# A nanobody against a bacterial response regulator

The nanobody covered a surface formed by helices and neighbouring loops of a bacterial response regulator transcription factor. Two aspartates lay at one edge, a tyrosine at another, and largely hydrophobic side chains ran alongside. All structures here were modelled, and every gain or loss was a computed estimate rather than a measurement.

Target sequence: MDSNPVSNPRILVVLEDDSLFAILSYKLERQGFQVSRASDGIQALERMEQQYFELLLIDILIQKLDGFQVMREIQQREQVQEPGAMVVISAREDEDDILSAFRLGCVDYVTIPFSINVLIARLYNALKHVQHSPVRTG

Starting nanobody: QVQLVESGGGLVQSGDSLRLSCTASGRTSDIDAIGWYRQAPGKRRELVADIFGEDETFYADSVKGRFTISRDNTKDTVYLQMNSLKPEDTAVYYCNALVLSTGTHYWGKGTQVTVSS

The two are predicted to dock like this:
Amino acid sequence: MDSNPVSNPRILVVLEDDSLFAILSYKLERQGFQVSRASDGIQALERMEQQYFELLLIDILIQKLDGFQVMREIQQREQVQEPGAMVVISAREDEDDILSAFRLGCVDYVTIPFSINVLIARLYNALKHVQHSPVRTG
Amino acid sequence: QVQLVESGGGLVQSGDSLRLSCTASGRTSDIDAIGWYRQAPGKRRELVADIFGEDETFYADSVKGRFTISRDNTKDTVYLQMNSLKPEDTAVYYCNALVLSTGTHYWGKGTQVTVSS
């Protein structure tokens, strides 16, 4: 019996870009992902209070709380269900920003522009980190 | 490197129809998605409808069943058929093209749609 907890992984995509989200959502759903959206940092935290996500895909350049603030808040708020793995996707390519995201616990950092097929491959790689990690209880 | 020209806006009555068109020129083979955003006064610009891939479409919930996006055989001209227009549809409508390889959005200059009650 496979002990993998989810066959249709839940991903929260935190992007302000509506058109990019529409394409990404379409492609991810065809891959079997259950896609949820947050369009700003406060909505991202609200979604993670309501349910667990195997993956968080988050832009740094978002409104209300930026992606760094969201990742810090995940660690601090007891009501937030920490995602199984975090992947950053952003136009921010400065070394200090990338290093800061890794310090905050992301497992990959994808700069914009990117190949959408490569991004999907990186998300599957991030899922491998979730599948090999101890199961977290609440 | 991509230019977008819209047409078809205007003033109409509630319940009327309008058809917007947008023609892309330049490096149009690089376009991954093309469609319309709208912006009403005091509101943020929002995606209304998009077309991408092999005629895959997206619609905002507020326009589903009333608006239809399509494109011609060249994929360089995109149409938005807007039926059963409501005063809430009043906005400037902007054509937008997304090029994923550069992460760039290209915008038209917009066309006003005004729906009176």

Residues are numbered sequentially along each chain, without an antibody numbering scheme. Each design was built on and compared with the best so far, called the reference, which was initially the starting nanobody.

## Gly103→Tyr and His105→Ser

In the binder's CDR3, Gly103 grazed target Ile112 and Pro113, while His105 lay against target Asp17 and hydrogen-bonded to it. The substitutions were expected to weaken binding greatly. No reliable pose emerged. Serine may have been too short to replace histidine, or tyrosine too bulky for its site.

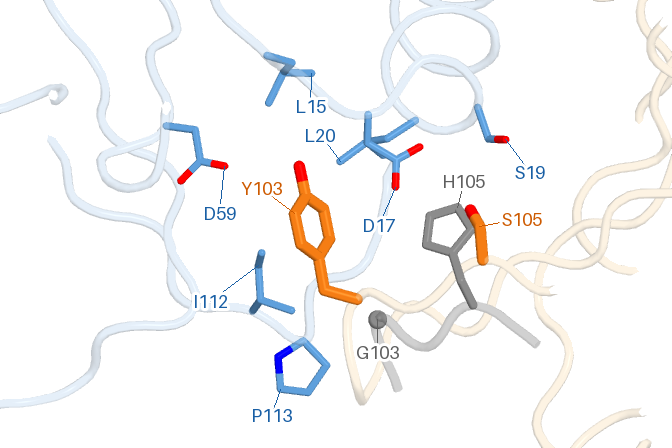
Gly103→Tyr and His105→Ser near target Asp17, Leu20, Ile112 and Pro113, with old side chains gray, new ones orange and target residues blue. Each close-up shows one of several predicted models, with close polar atoms joined by dashes; the description keeps to bonds found in a majority of the models.

## Ala33→Ser and Glu56→Asp

Binder Ala33, in CDR1, rested on target Ile23, and Glu56, in CDR2, made both a hydrogen bond and packing contact with target Tyr26. Once the substitutions were introduced, the predicted interaction weakened sharply. Ser33 only brushed target Ser19 and Ile23, while Asp56 kept the Tyr26 contacts. A hydroxyl may have suited the nonpolar Ile23 poorly, though that hardly explained so large a drop.

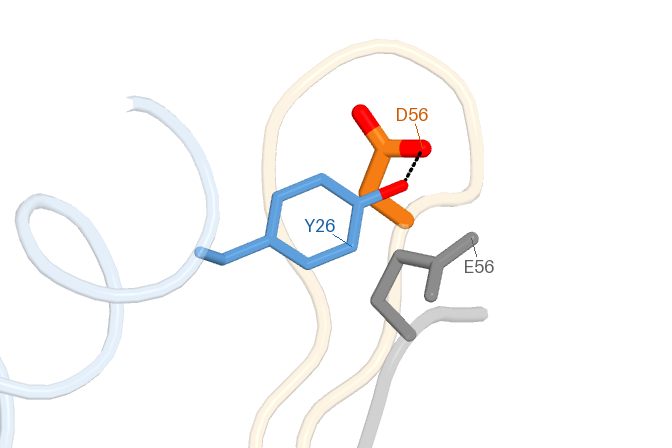
Glu56→Asp beside target Tyr26.

## Asp32→Gly and Ser101→Thr

Binder Asp32 (CDR1) and Ser101 (CDR3) made only glancing contact with target Ile23 and Pro113, respectively. The computed outcome was a loss of binding. Gly32 had no consistent partner, Thr101 still skimmed Pro113, and framework Tyr37 lost its packing against target Asp18. Glycine may have loosened CDR1.

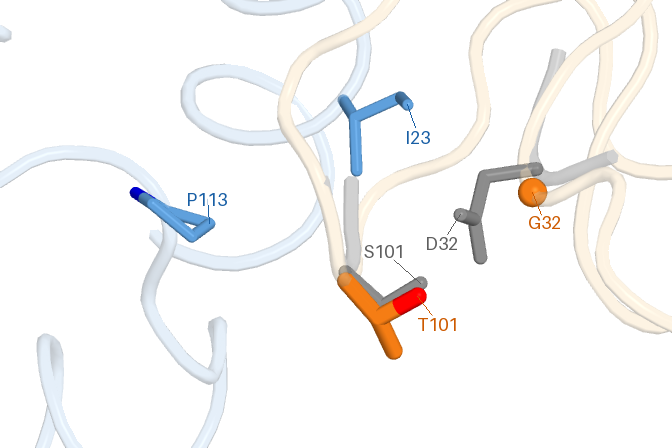
Ser101→Thr and Asp32→Gly with target Pro113 and Ile23.

## Ala33→Pro and Gly103→Ala

Binder Ala33 sat against target Ile23, and Gly103 at the fringe of Ile112 and Pro113. With these substitutions, predicted affinity fell below the reference. Ala103 settled onto Ile112, and hydrogen bonds appeared from binder Tyr37 to target Ser19 and between the backbones of binder Ser101 and target Phe114. Pro33, however, scarcely reached Ser19 and Ile23. Its poorer packing or constrained backbone may have outweighed the gains.

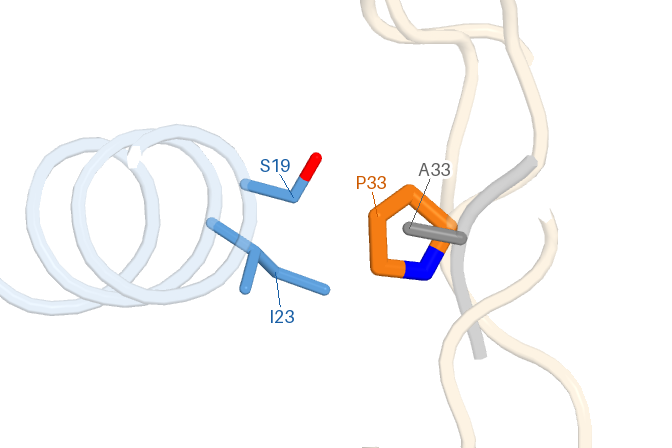
Ala33→Pro beside target Ser19 and Ile23.

## Glu56→Asp and His105→Ser

Binder Glu56 and His105 hydrogen-bonded to target Tyr26 and Asp17, on opposite sides of the site. The pair of substitutions was expected to weaken binding severely, and the model gave no trustworthy placement. Shortening both side chains may have loosened both edges at once.

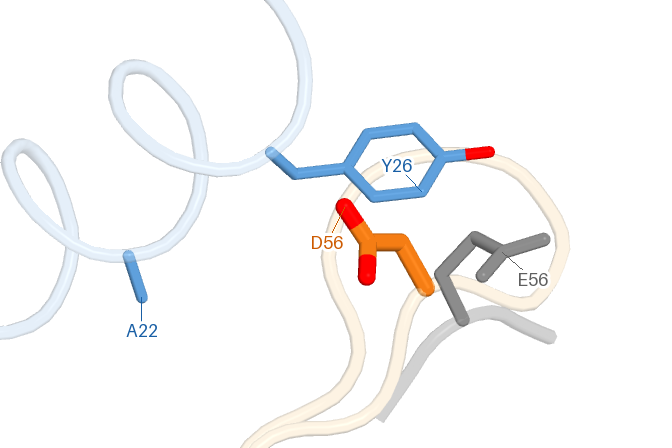
Glu56→Asp near target Ala22 and Tyr26, with the variant overlaid on the reference pose.

## Phe52→Glu and Ser101→His

The binder's Phe52, in CDR2, lay across target Ile23 and Tyr26, whereas Ser101 just reached Pro113. Once both were replaced, the modelled interaction became much weaker, and the pose was uncertain. Putting a carboxylate against a largely nonpolar helix face was a plausible cause, although His101 could have contributed.

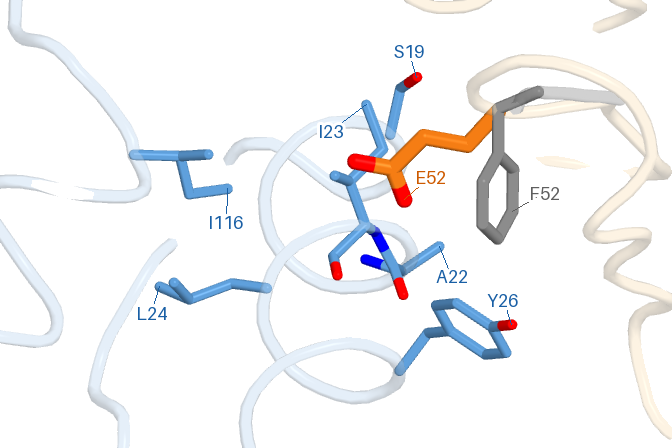
Phe52→Glu near target Ala22, Ile23 and Tyr26, with the variant overlaid on the reference pose.

## Phe58→Tyr and Gly103→Ile

Binder Phe58, in CDR2, covered target Ala22, while Gly103 offered no side chain to nearby Ile112 and Pro113. The predicted outcome was a gain in binding, and this design became the reference.

Tyr58 stayed on Ala22, and Ile103 nestled against target Leu20, Ile112 and Phe114. Binder Ser101 formed the backbone hydrogen bond to Phe114, and framework Leu47 met target Ser19. Packing was lost between binder Ala33 and target Ile23, Tyr37 and Asp18, and Leu98 and Leu20. Filling the hydrophobic space beside CDR3 probably helped, but the tyrosine's share could not be separated.

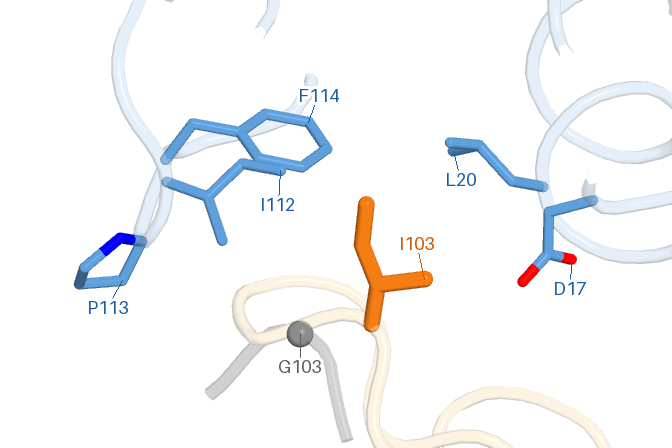
Gly103→Ile among target Leu20, Ile112, Pro113 and Phe114.

## Glu56→Asp and Ile103→Phe

Binder Glu56 engaged target Tyr26, and the new Ile103 touched Leu20, Ile112 and Phe114. This variant's predicted affinity decreased relative to the reference. Asp56 retained the Tyr26 contacts, while Phe103 met target Asp17, Leu20 and Ile112 but not Phe114. Binder Ala33, Leu98 and His105 gained packing, yet the Ser101 backbone bond and the Leu47 contact with target Ser19 disappeared. The ring may have displaced CDR3, although Asp56 could also have carried a cost.

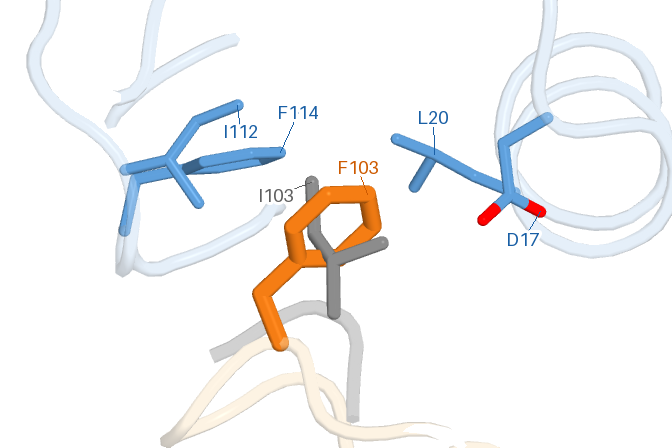
Ile103→Phe with target Asp17, Leu20, Ile112 and Phe114.

## Leu98→Phe and Ile103→Thr

In the reference CDR3, Leu98 rested on target Ser19, and Ile103 on Leu20, Ile112 and Phe114. These substitutions were expected to improve binding. The design became the reference, carrying Tyr58, Phe98 and Thr103 forward.

Phe98 spread over target Ser19, Leu20 and Ile23, while Thr103 packed only against Ile112. Binder Tyr37 regained target Asp18 and added a hydrogen bond to Ser19, which lost its hydrogen bond with binder Asp50 and its contact with Leu47. Framework Arg44 came near the like-charged target Arg37. The larger ring and smaller branched residue may have complemented each other, with Phe98 taking over the coverage of Leu20.

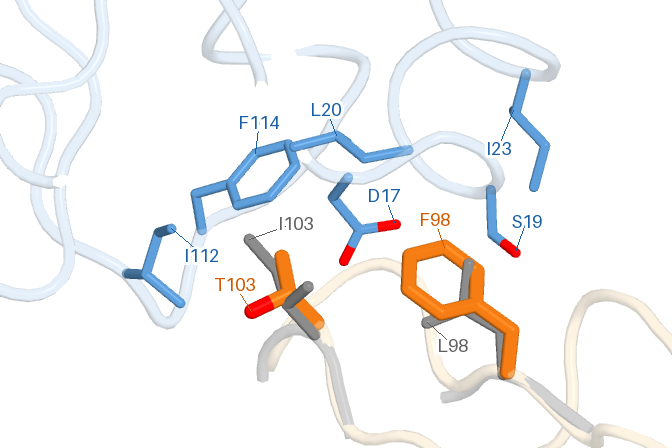
Ile103→Thr and Leu98→Phe with target Ser19, Leu20, Ile23 and Ile112.

## Phe98→Leu and His105→Lys

Binder Phe98 spanned target Ser19, Leu20 and Ile23, and His105 hydrogen-bonded to Asp17. Once the substitutions were made, the predicted interaction weakened greatly, leaving no dependable pose. Earlier references had accommodated Leu98, so suspicion fell on the lysine, though leucine might have been less adequate alongside Thr103.

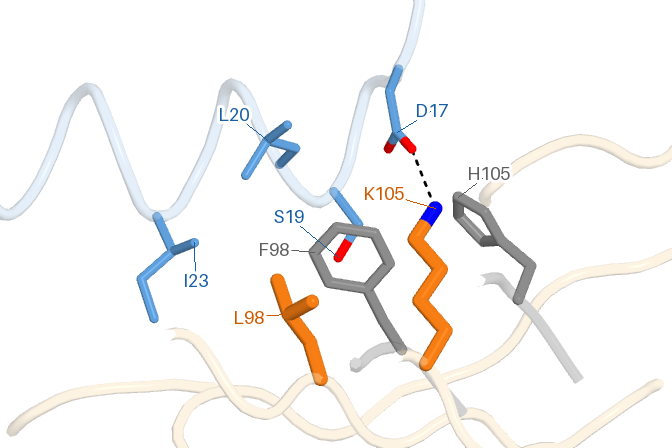
Phe98→Leu and His105→Lys with target Asp17, Ser19, Leu20 and Ile23.

## Asp32→Tyr and His105→Ile

Binder Asp32 lay at the margin of target Ile23, while His105 held Asp17. The computed outcome was a large loss of binding, with no convincing arrangement of the complex. Isoleucine could not hydrogen-bond through its side chain to the carboxylate, a likely penalty, but the effect of Tyr32 remained unknown.

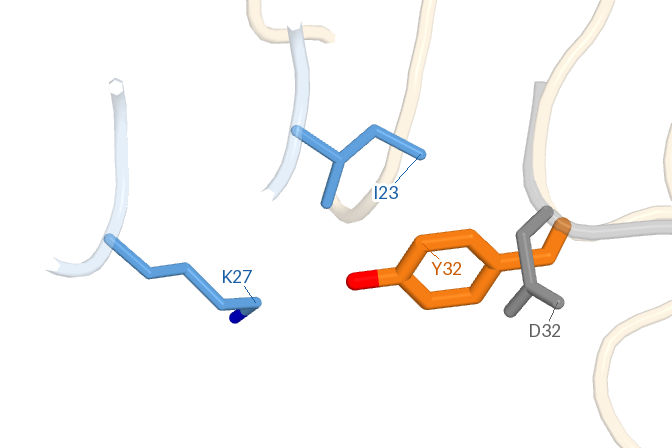
Asp32→Tyr near target Ile23 and Lys27, with the variant overlaid on the reference pose.

## Glu56→Trp and His105→Lys

Binder Glu56 and His105 supplied hydrogen bonds to target Tyr26 and Asp17. With both replaced, predicted affinity dropped far below the reference. Trp56 lay against target Ala22 and Tyr26 without the hydrogen bond, and Lys105 formed a salt bridge with Asp17. Binder Tyr37 lost its packing on target Asp18, and Arg44 moved away from target Arg37. Opposite charges were evidently not enough here, perhaps because histidine's compact ring fitted better or because the Tyr26 bond mattered.

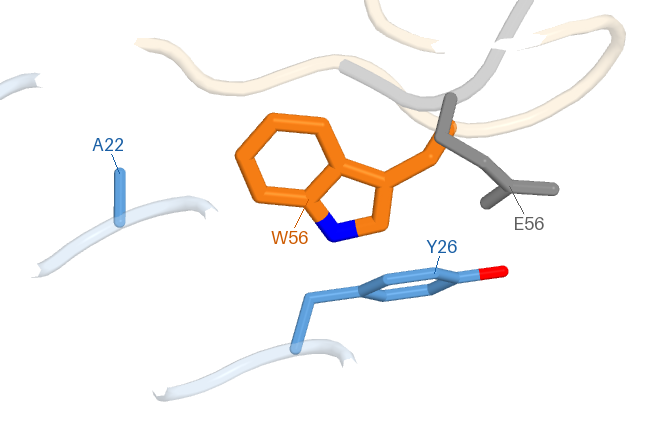
Glu56→Trp beside target Ala22 and Tyr26.

## Leu100→Phe and Thr103→Ser

In the reference CDR3, Leu100 fitted among target Ile23, Phe114 and Ile116, and Thr103 leaned on Ile112. The substitutions were expected to weaken binding substantially. Phe100 exchanged Ile23 for target Leu20, and Ser103 only grazed Ile112. The Ser101 backbone bond to Phe114 vanished, as did the closeness of binder Arg44 to target Arg37. Extra bulk at 100 and the missing methyl at 103 may each have unsettled the loop.

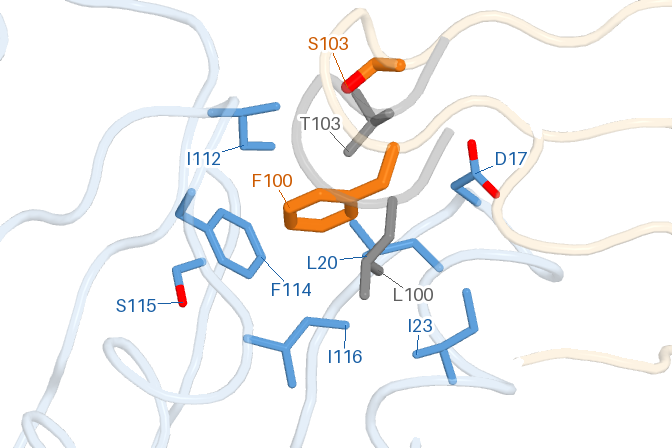
Leu100→Phe and Thr103→Ser with target Leu20, Ile23, Ile112, Phe114 and Ile116.

## Phe52→Val and Thr102→Phe

Binder Phe52 covered target Ile23 and Tyr26, while Thr102, in CDR3, lightly touched Ile112 and Pro113. Once these substitutions were introduced, the modelled interaction weakened markedly and no pose could be trusted. Like glutamate before it, valine lacked the broad ring, suggesting that hydrophobicity alone was insufficient at 52. Phe102 was an alternative explanation.

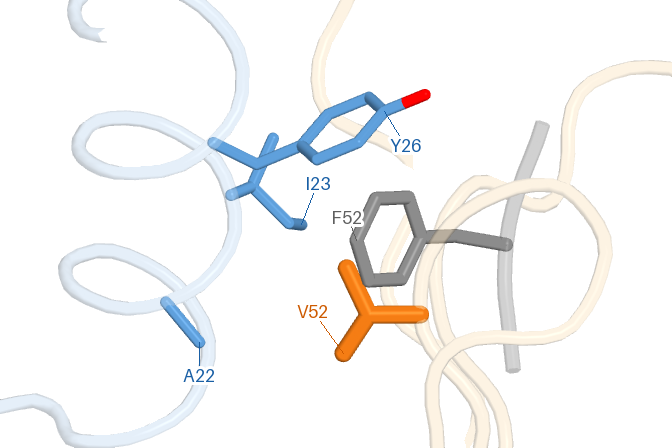
Phe52→Val near target Ala22, Ile23 and Tyr26.

## Asn96→Leu and Thr102→Ile

Binder Asn96, at the base of CDR3, made slight contact with target Ser19, as Thr102 did with Ile112 and Pro113. The predicted outcome was a steep loss of binding, without a well-defined pose. Such faint original contacts did not explain it. Either polar residue may have supported the loop's shape.

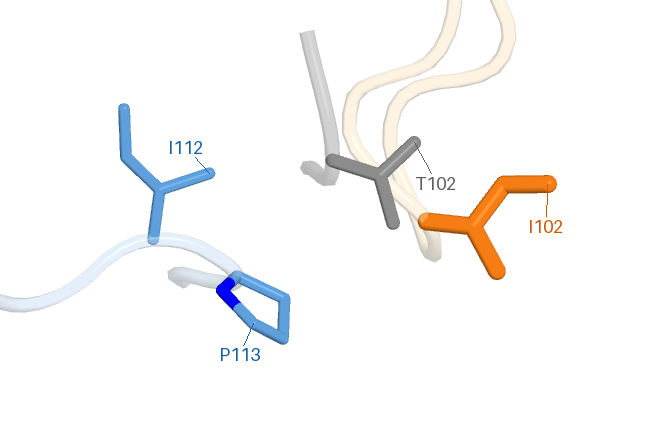
Thr102→Ile near target Ile112 and Pro113, with the variant overlaid on the reference pose.

## Leu100→Trp and Thr102→Lys

Binder Leu100 contacted target Ile23, Phe114 and Ile116, with Thr102 skirting Ile112 and Pro113. This variant's computed affinity was far lower than the reference's. Trp100 left Ile23 and Ile116, lay against target Leu20, Ile112, Pro113 and Phe114, and hydrogen-bonded to the Phe114 backbone. Lys102 found no lasting partner, and the Ser101 backbone bond was lost. As with Phe100, a larger ring may have shifted the loop, despite its added contacts.

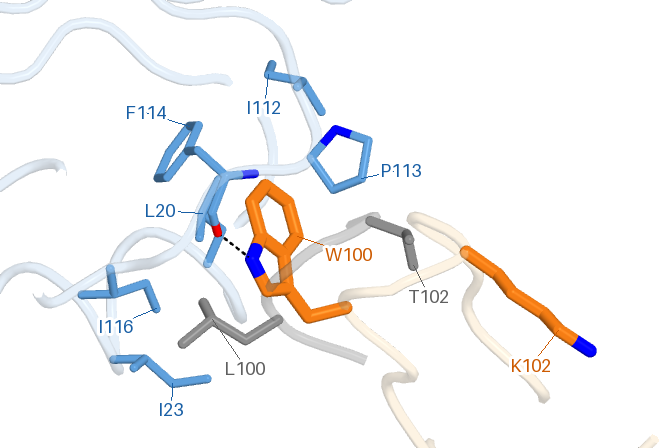
Leu100→Trp and Thr102→Lys with target Leu20, Ile23, Ile112, Pro113, Phe114 and Ile116.

## Tyr58→Arg and Asn96→Leu

Binder Tyr58 rested on target Ala22, and Asn96 brushed Ser19. The substitutions were expected to weaken binding greatly, and the model could not place the binder with confidence. Flexible, charged arginine may have covered Ala22 less well than a ring, but Leu96 had also accompanied an earlier large loss.

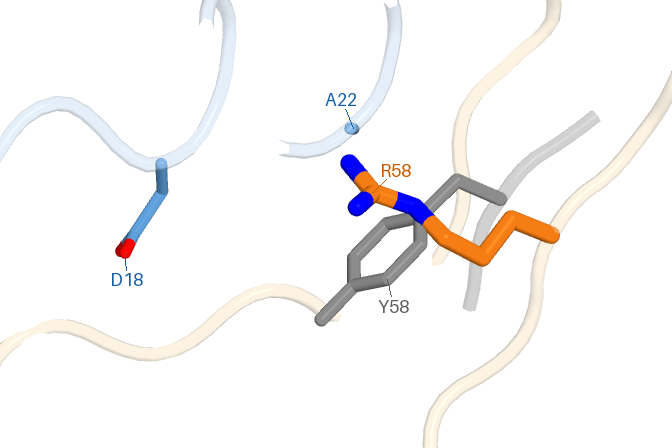
Tyr58→Arg near target Asp18 and Ala22.

## What this target wants from a binder

The best design came from Leu98→Phe and Ile103→Thr, and differed from the start by Phe58→Tyr, Leu98→Phe and Gly103→Thr. Its predicted binding was far better than the starting nanobody's, and its interface was modelled with confidence.

Final nanobody: QVQLVESGGGLVQSGDSLRLSCTASGRTSDIDAIGWYRQAPGKRRELVADIFGEDETYYADSVKGRFTISRDNTKDTVYLQMNSLKPEDTAVYYCNAFVLSTTTHYWGKGTQVTVSS

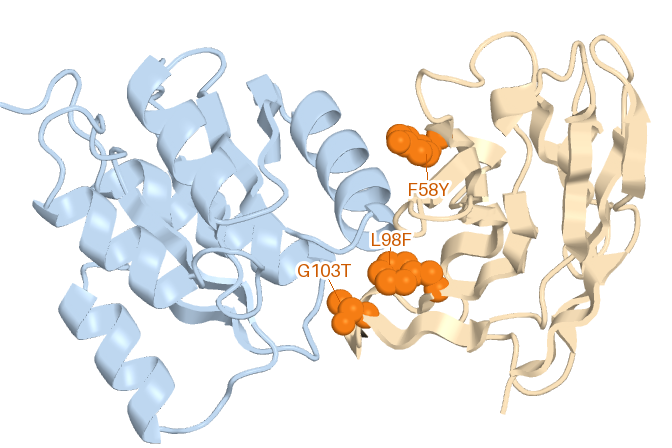
The whole final complex, with the target pale blue, the binder pale orange and side chains that differ from the start as orange spheres.

Because substitutions came in pairs, preferences at single positions remained inferences. Along the target helix, the predictions favored aromatic cover: binder Phe52 over Ile23 and Tyr26, Tyr58 over Ala22, and Phe98 over Ser19, Leu20 and Ile23. Beside the target loop, they favored moderate size, with binder Leu100 among Ile23, Phe114 and Ile116, and a β-branched residue, threonine or isoleucine, at 103 against Ile112. Both improved designs had the backbone hydrogen bond from binder Ser101 to target Phe114, though it did not guarantee a gain.

At the polar edges, the predictions favored keeping binder His105 on target Asp17 and Glu56 on Tyr26. The framework also contributed, with Tyr37 and Leu47 holding the target's Asp18–Ser19 segment and Arg44 forming a salt bridge with Asp18.

The predictions argued against designs that replaced His105, Glu56 or Phe52, or put aromatic rings at 100 or 103. Designs altering binder Asp32, Ala33, Asn96, Ser101 or Thr102 also fared worse, so a light contact was no assurance that a position could be changed freely.